Side-chain edits in a minibinder against an anti-sigma factor antagonist

An exposed phenylalanine, next to an aspartate, marked one end of the site on the target, an anti-sigma factor antagonist from Leptospiraceae. From there, a largely helical surface of isoleucine, valine and small side chains ran toward a second acidic edge. The starting design, an 85-residue minibinder, laid two helices across this surface.

Target sequence: MSEDFRIFVDLAVSVPIIHIEGEITSEADETILEKYESIPEGKRDRVILNFQGTSYINSAGIATLISLITKASEAKRKIEFAGLNEHFRKVMDIVGLADFVLIHNSLQEALK

Starting binder sequence: NKLTKKEEEEAAKLFFKSAILLRDKYRQKKAEYEAAGKKKELRKYKKESLKVLGELTKGYLAAMKFGDEEALQKAADKVKALVAQ

The predicted pose of the binder on its target:
């Protein structure tokens, strides 16, 4: 099984979690959207993206995340990020996405 | 998709430059509206800023997936128009 990229939905707790492992590049956009849309609509009011397993994000991957945040905002739904490393937190700040999404230090903090 | 590596680098540069312009303008407007107590205007501008960021993102993805550099340039022009206000 490839360790380069894996996305899966976790519905074990009350807030759906999308776990992202590996590299987020342009080819991840359809998979991330597909996983978000696989969550029942009644559970999409708040969804957490867990980046604790994410090793790399390029510019196309960031654009994909912005597109997802934009779609959720248009539907008055919240997407939050958890577990971004310091480098990617700075990147999210540079592109301005940090002004529109709550970023938690860890998944554990997001779930408190 | 027919973009060369150099064209992809230029598209990424335009995308990030446009996003930073939009971010800086948003932060300027946020500070102005907060200082003036204009909460409705801030909420409206925040929605418009996020909408334009989304359009920029769609243009960038169209350039990267389908070689549609014009879509990205049109979206970047929308950022410049909003920032000029």
């Amino acid at each position: 099984m490839s360790e380069d990229f894996r996305i899966f939905v976790d519905l074990a707790v009350s807030v759906p979690i999308i776990h992202i492992e590996g590299e987020i590049t342009s080819e991840a956009d359809e998979t991330i959207l597909e996983k978000y849309e696989s969550i029942p609509e009644g559970k999409r009011d708040r969804v957490i993206l867990n980046f604790q397993g994410t090793s790399y994000i390029n510019s196309a991957g960031i654009a994909t995340l912005i597109s997802l945040i934009t779609k959720a905002s248009e539907a008055k739904r919240k997407i939050e990020f958890a577990g971004l490393n310091e480098h990617f937190r700075k990147v999210m700040d540079i592109v301005g996405l940090a002004d529109f999404v709550l970023i938690h230090n860890s998944l554990q903090e997001a779930l408190k | 998709n027919k973009l060369t590596k150099k064209e992809e680098e230029e598209a990424a540069k335009l995308f990030f430059k446009s996003a930073i312009l939009l971010r800086d303008k948003y932060r300027q407007k946020k500070a102005e509206y907060e200082a003036a107590g204009k909460k409705k205007e801030l909420r409206k501008y925040k929605k418009e800023s996020l909408k334009v960021l989304g359009e920029l993102t769609k243009g960038y993805l169209a350039a990267m997936k389908f070689g549609d550099e014009e879509a990205l340039q049109k979206a970047a022009d929308k950022v410049k128009a909003l920032v000029a206000q």

All structures and outcomes described here were computed, and none was tested in the laboratory. Each variant was made by editing the best design so far and was then compared with it.

1. The edit p.Lys46Arg, in the binder's second helix, improved predicted binding and was carried forward. The lysine had rested against target Phe100. Arginine kept that contact and added a hydrogen bond to the backbone of target Asp99. Its flat guanidinium group can lie against a ring while donating hydrogen bonds, which probably suited this spot.

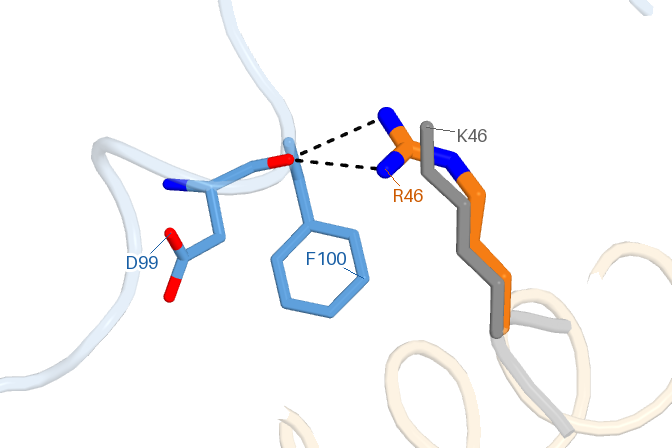
The p.Lys46Arg edit beside target Asp99 and Phe100, with the old side chain in gray, the new one in orange and target residues in blue. Only one of the repeated predictions is pictured each time, with dashes for its possible hydrogen bonds; the text counts only contacts that most of the models share.

2. Together, p.Leu53Arg and p.Tyr60His in the second helix were predicted to stabilize the complex, and both were kept. Binder position 53 exchanged a contact with target Ile66 for one with Phe100 and a hydrogen bond to the Val95 backbone. Binder His60 preserved the tyrosine's hydrogen bond to target Ser59 but no longer touched Ala60. Elsewhere, binder Phe15 gained contacts with target Ser59 and Ile62, and a hydrogen bond to the target's Asp93 backbone passed from binder Arg23 to Arg27. Neither edit could be credited alone.

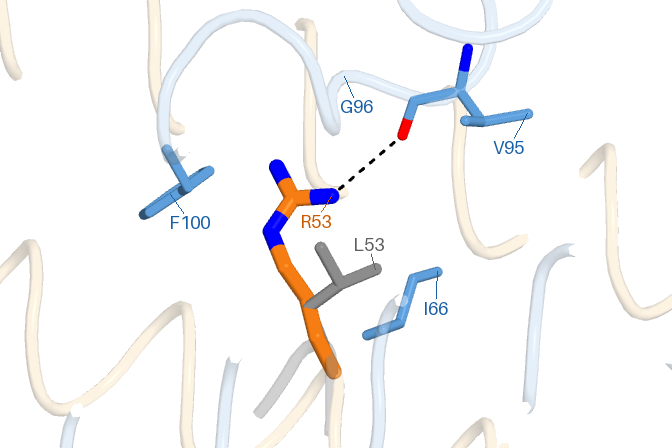
The p.Leu53Arg edit with target Ile66, Val95, Gly96 and Phe100.

3. Combining p.Arg53Lys with p.Met64Arg weakened predicted binding, and both were dropped. Binder Lys53 still reached target Phe100 and the Val95 backbone, and also touched Ile66. Farther along the helix, methionine had lain against target Ala60, which arginine only grazed, and binder Lys65 lost its salt bridge to target Glu30. Either edit might have been responsible.

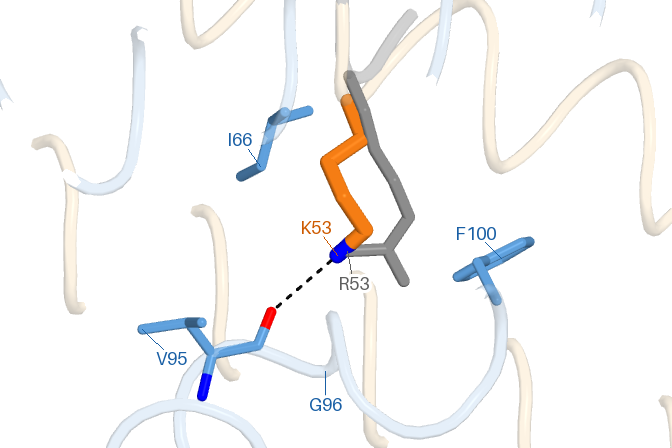
The p.Arg53Lys edit with target Ile66, Val95, Gly96 and Phe100.

4. With p.Leu61Lys, predicted binding was essentially unchanged, so leucine stayed. This second-helix position gave up nonpolar contacts with target Ala60 and Ala63 and formed a salt bridge with Asp29. The new charge pair may have roughly repaid the lost packing.

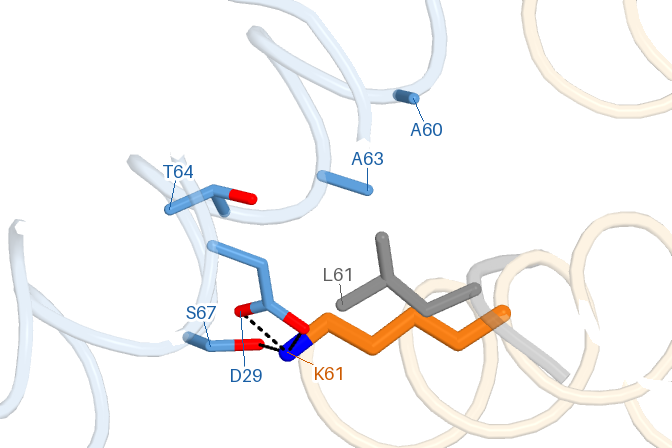
The p.Leu61Lys edit near target Asp29, Ala60 and Ala63.

5. The pair p.Ile20Met and p.Leu61His was predicted to be harmless, but offered no gain and was not kept. In the binder's first helix, Met20 touched target Ile94 as isoleucine had. Binder His61 held on to target Ala63 but not Ala60. Both replacements apparently covered enough of the same surface.

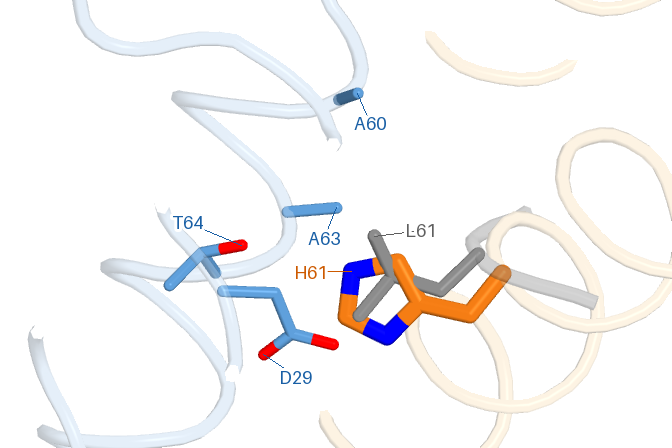
The p.Leu61His edit near target Asp29, Ala60 and Ala63.

6. The edit p.Glu69Arg left predicted binding about the same and was set aside. Neither side chain made a lasting contact with the target from this position in the binder's third helix, which probably explained why even a charge reversal mattered so little.

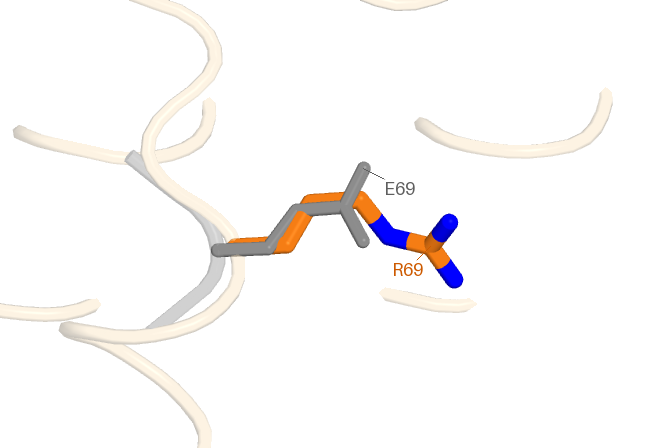
The p.Glu69Arg edit, with no target residue close enough to be drawn.

7. In the first helix, p.Ala19Met was predicted to be helpful and joined the best design so far. Alanine had reached only target Val95, whereas methionine spanned Val95 and Ile66. Binder Arg23 also settled against target Val95, although binder Arg53 lost its hydrogen bond to that residue's backbone. The longer nonpolar side chain probably filled space that alanine had left empty.

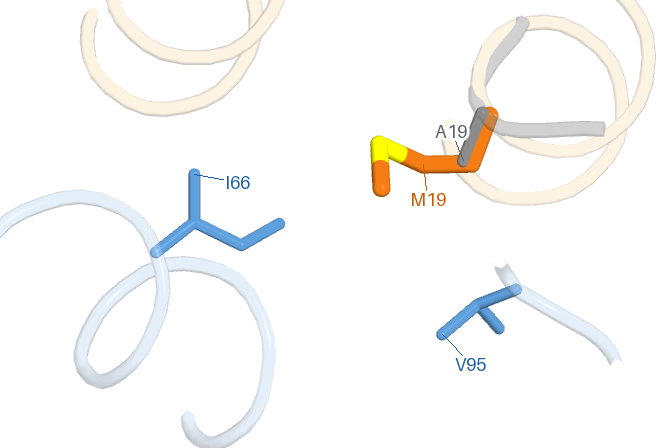
The p.Ala19Met edit with target Ile66 and Val95.

8. The edit p.Leu50Gly made no appreciable difference to predicted binding and was not adopted. Removing this second-helix side chain erased its contacts with target Thr70 and Phe100, and binder Arg27 let go of target Asp93. A new contact between binder Arg53 and target Ile66 may have compensated, but the contacts did not fully explain the tolerance.

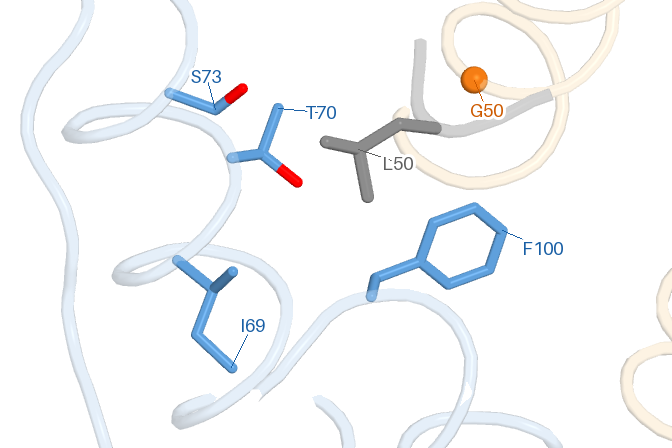
The p.Leu50Gly edit near target Ile69, Thr70, Ser73 and Phe100.

9. The edit p.Arg23Glu was predicted to destabilize the complex severely and was rejected. From the first helix, arginine had donated a hydrogen bond to the backbone of target Ile94 and lain along Ile94, Val95 and Gly96. The variant could not be placed reliably on the target, so its contacts were unknown. Glutamate cannot donate that bond, and its charge was probably unwelcome near target Asp93 and Asp99.

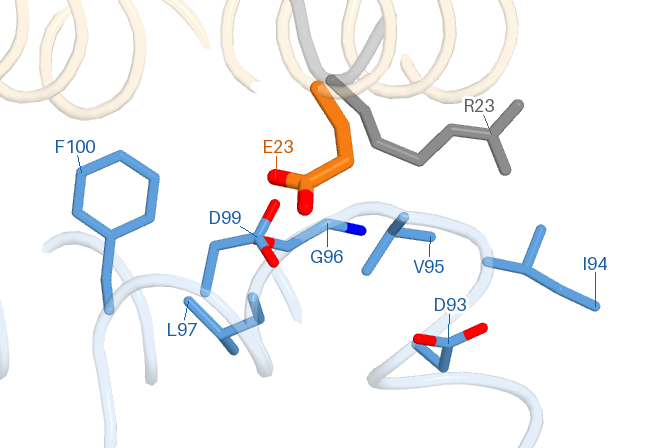
The p.Arg23Glu variant laid onto the earlier design's pose, near target Asp93, Ile94, Val95, Gly96 and Asp99.

10. Predicted binding was reduced by p.Lys65Tyr, and lysine was retained. From the second helix, it had formed salt bridges with target Asp29 and Glu30. Tyrosine touched target Ser26 and Asp29 and hydrogen-bonded to the latter, but a neutral ring seemed a poor substitute for a positive charge at this acidic edge.

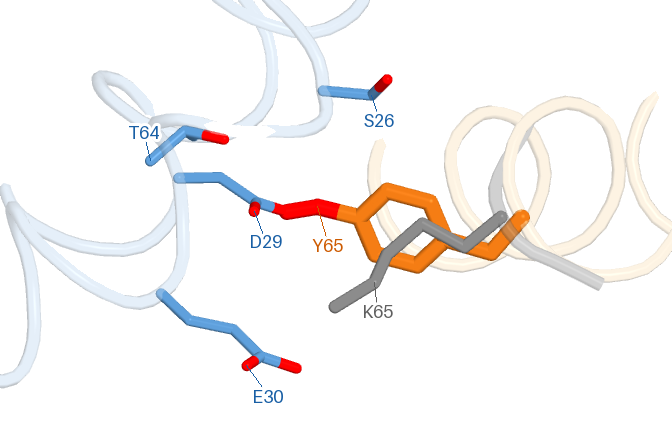
The p.Lys65Tyr edit near target Ser26, Asp29 and Glu30.

11. With p.Met19Leu, predicted binding was stronger, and the edit was carried forward. Leucine touched the same target residues, Ile66 and Val95, while binder Arg23 lost its contact with target Val95, so the contacts alone did not explain the gain. Leucine has fewer rotatable bonds than methionine and may have filled the space at a lower cost in flexibility.

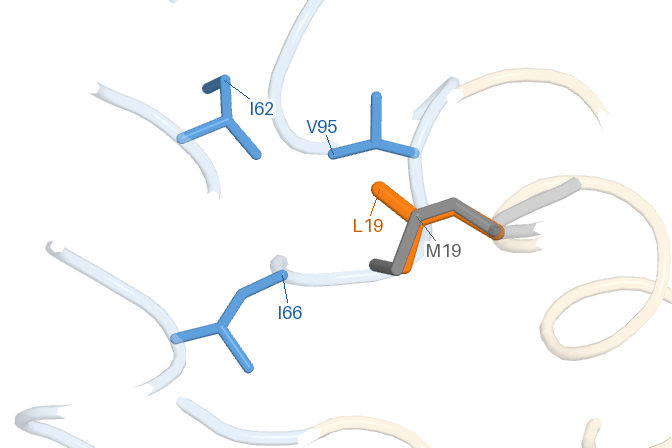
The p.Met19Leu edit with target Ile62, Ile66 and Val95.

12. The first-helix edit p.Phe16Thr was predicted to be harmless, though it was not kept. The ring had lain against target Ser59 and Val95, while threonine found no stable partner. Despite its size, the phenylalanine apparently contributed little that the interface needed.

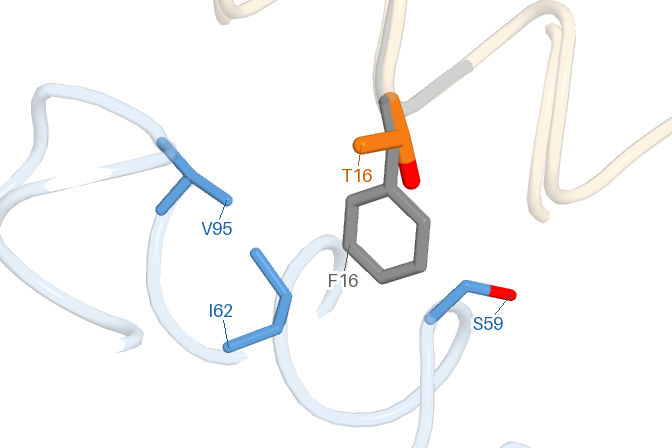
The p.Phe16Thr edit near target Ser59, Ile62 and Val95.

13. The edit p.Arg46Glu was predicted to be harmful and was discarded. Glutamate lost both the contact with target Phe100 and the hydrogen bond to the Asp99 backbone. Taken with the first variant, this suggested that the position favored a long, positive hydrogen-bond donor, with arginine fitting better than lysine.

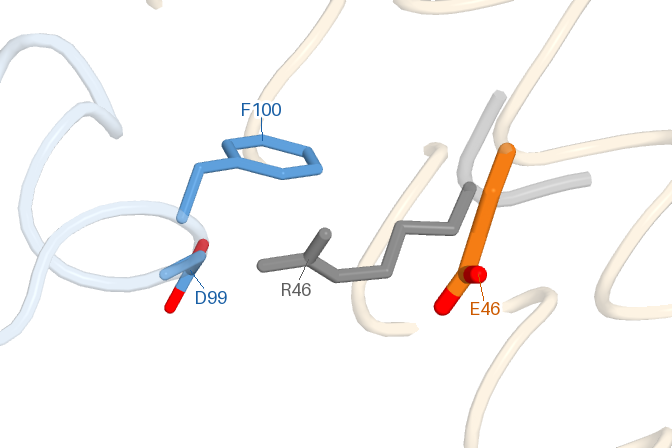
The p.Arg46Glu edit beside target Asp99 and Phe100.

14. Predicted binding held steady with p.Arg27His, and arginine remained. This first-helix arginine had formed salt bridges with target Asp93 and Asp99 and a hydrogen bond to the Asp93 backbone. Histidine offered only a hydrogen bond to Asp99. The salt bridges may have been worth little overall, as is common where water competes for charged groups.

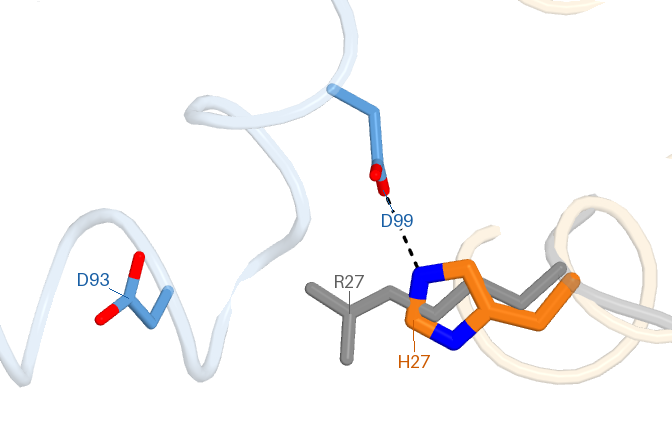
The p.Arg27His edit with target Asp93 and Asp99.

15. In the second helix, p.Gly54Tyr gave weaker predicted binding and was dropped. Glycine had scarcely brushed target Ile66 and Thr70. Tyrosine pressed against target Ser67 and Thr70, while binder Leu50 lost its own contact with that threonine. The bulky ring may have crowded a place where the two proteins already lay close.

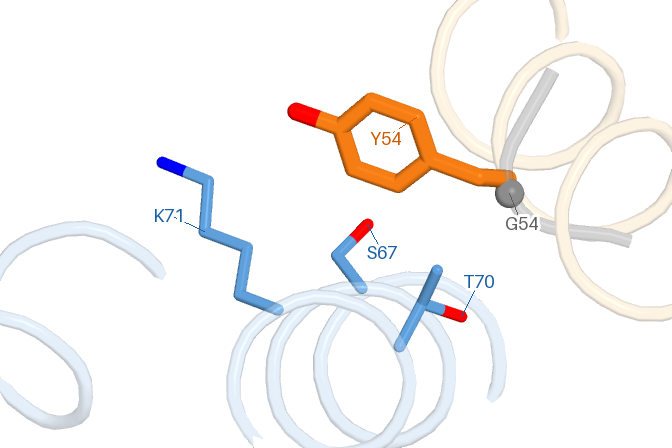
The p.Gly54Tyr edit near target Ser67, Thr70 and Lys71.

16. The edit p.Arg27Pro was predicted to destabilize the complex and was not kept. Proline made no lasting target contact, binder Tyr26 came away from target Asp99 and Phe100, and binder Arg46 lost its hydrogen bond to the target backbone. Since histidine had been tolerated here, the missing salt bridges were an unlikely sole cause. Proline lacks a backbone amide hydrogen and probably distorted the first helix.

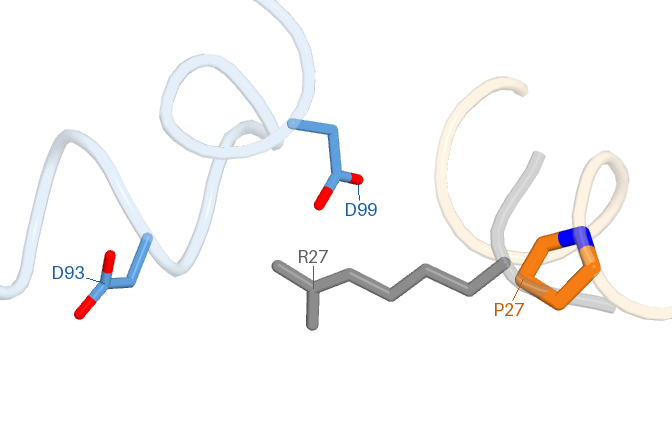
The p.Arg27Pro edit with target Asp93 and Asp99.

17. With p.Tyr26Phe, predicted binding was about the same, and tyrosine stayed. Both rings rested against target Asp99 and Phe100 from the first helix, suggesting that the hydroxyl group was dispensable.

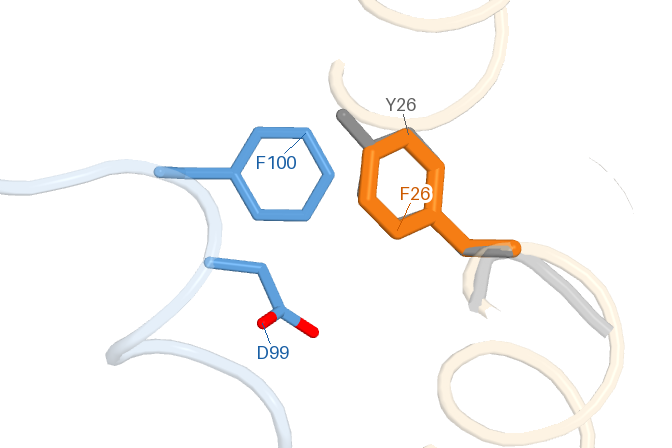
The p.Tyr26Phe edit beside target Asp99 and Phe100.

The best design overall was variant 11, which differed from the start by p.Ala19Leu, p.Lys46Arg, p.Leu53Arg and p.Tyr60His. Its predicted binding was far stronger than that of the starting design, and its interface was modelled with confidence.

Final binder sequence: NKLTKKEEEEAAKLFFKSLILLRDKYRQKKAEYEAAGKKKELRKYRKESLKVRGELTKGHLAAMKFGDEEALQKAADKVKALVAQ

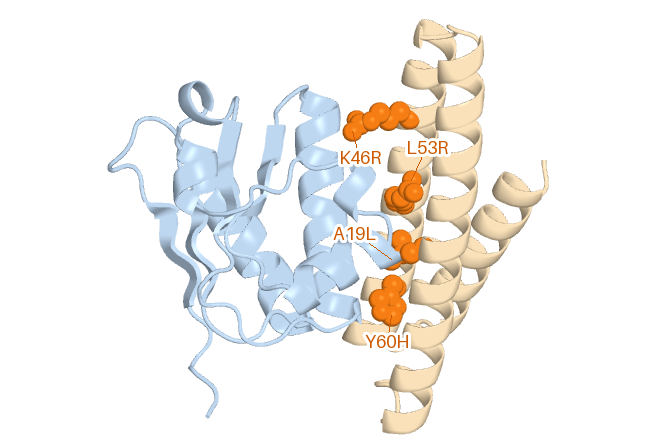
The whole final complex, with the target in pale blue, the binder in pale orange and side chains that differ from the start as orange spheres.

Against this target, the predictions favored a nonpolar center flanked by positive side chains. At binder position 19, facing target Ile66 and Val95, leucine was preferred to methionine, and methionine to alanine. Binder Arg23 and Arg46 supplied hydrogen bonds to the target backbone at Ile94 and Asp99, and binder Lys65 met the acidic edge at target Asp29. Binder Arg53 and His60, facing target Phe100 and Ser59, were favored as a pair. Binder positions 16, 20, 26, 27, 50, 61 and 69 each tolerated at least one replacement. The predictions argued against negative charge at binder position 46 and above all at 23, a neutral ring in place of Lys65, bulk at position 54, and proline at position 27 in the first helix.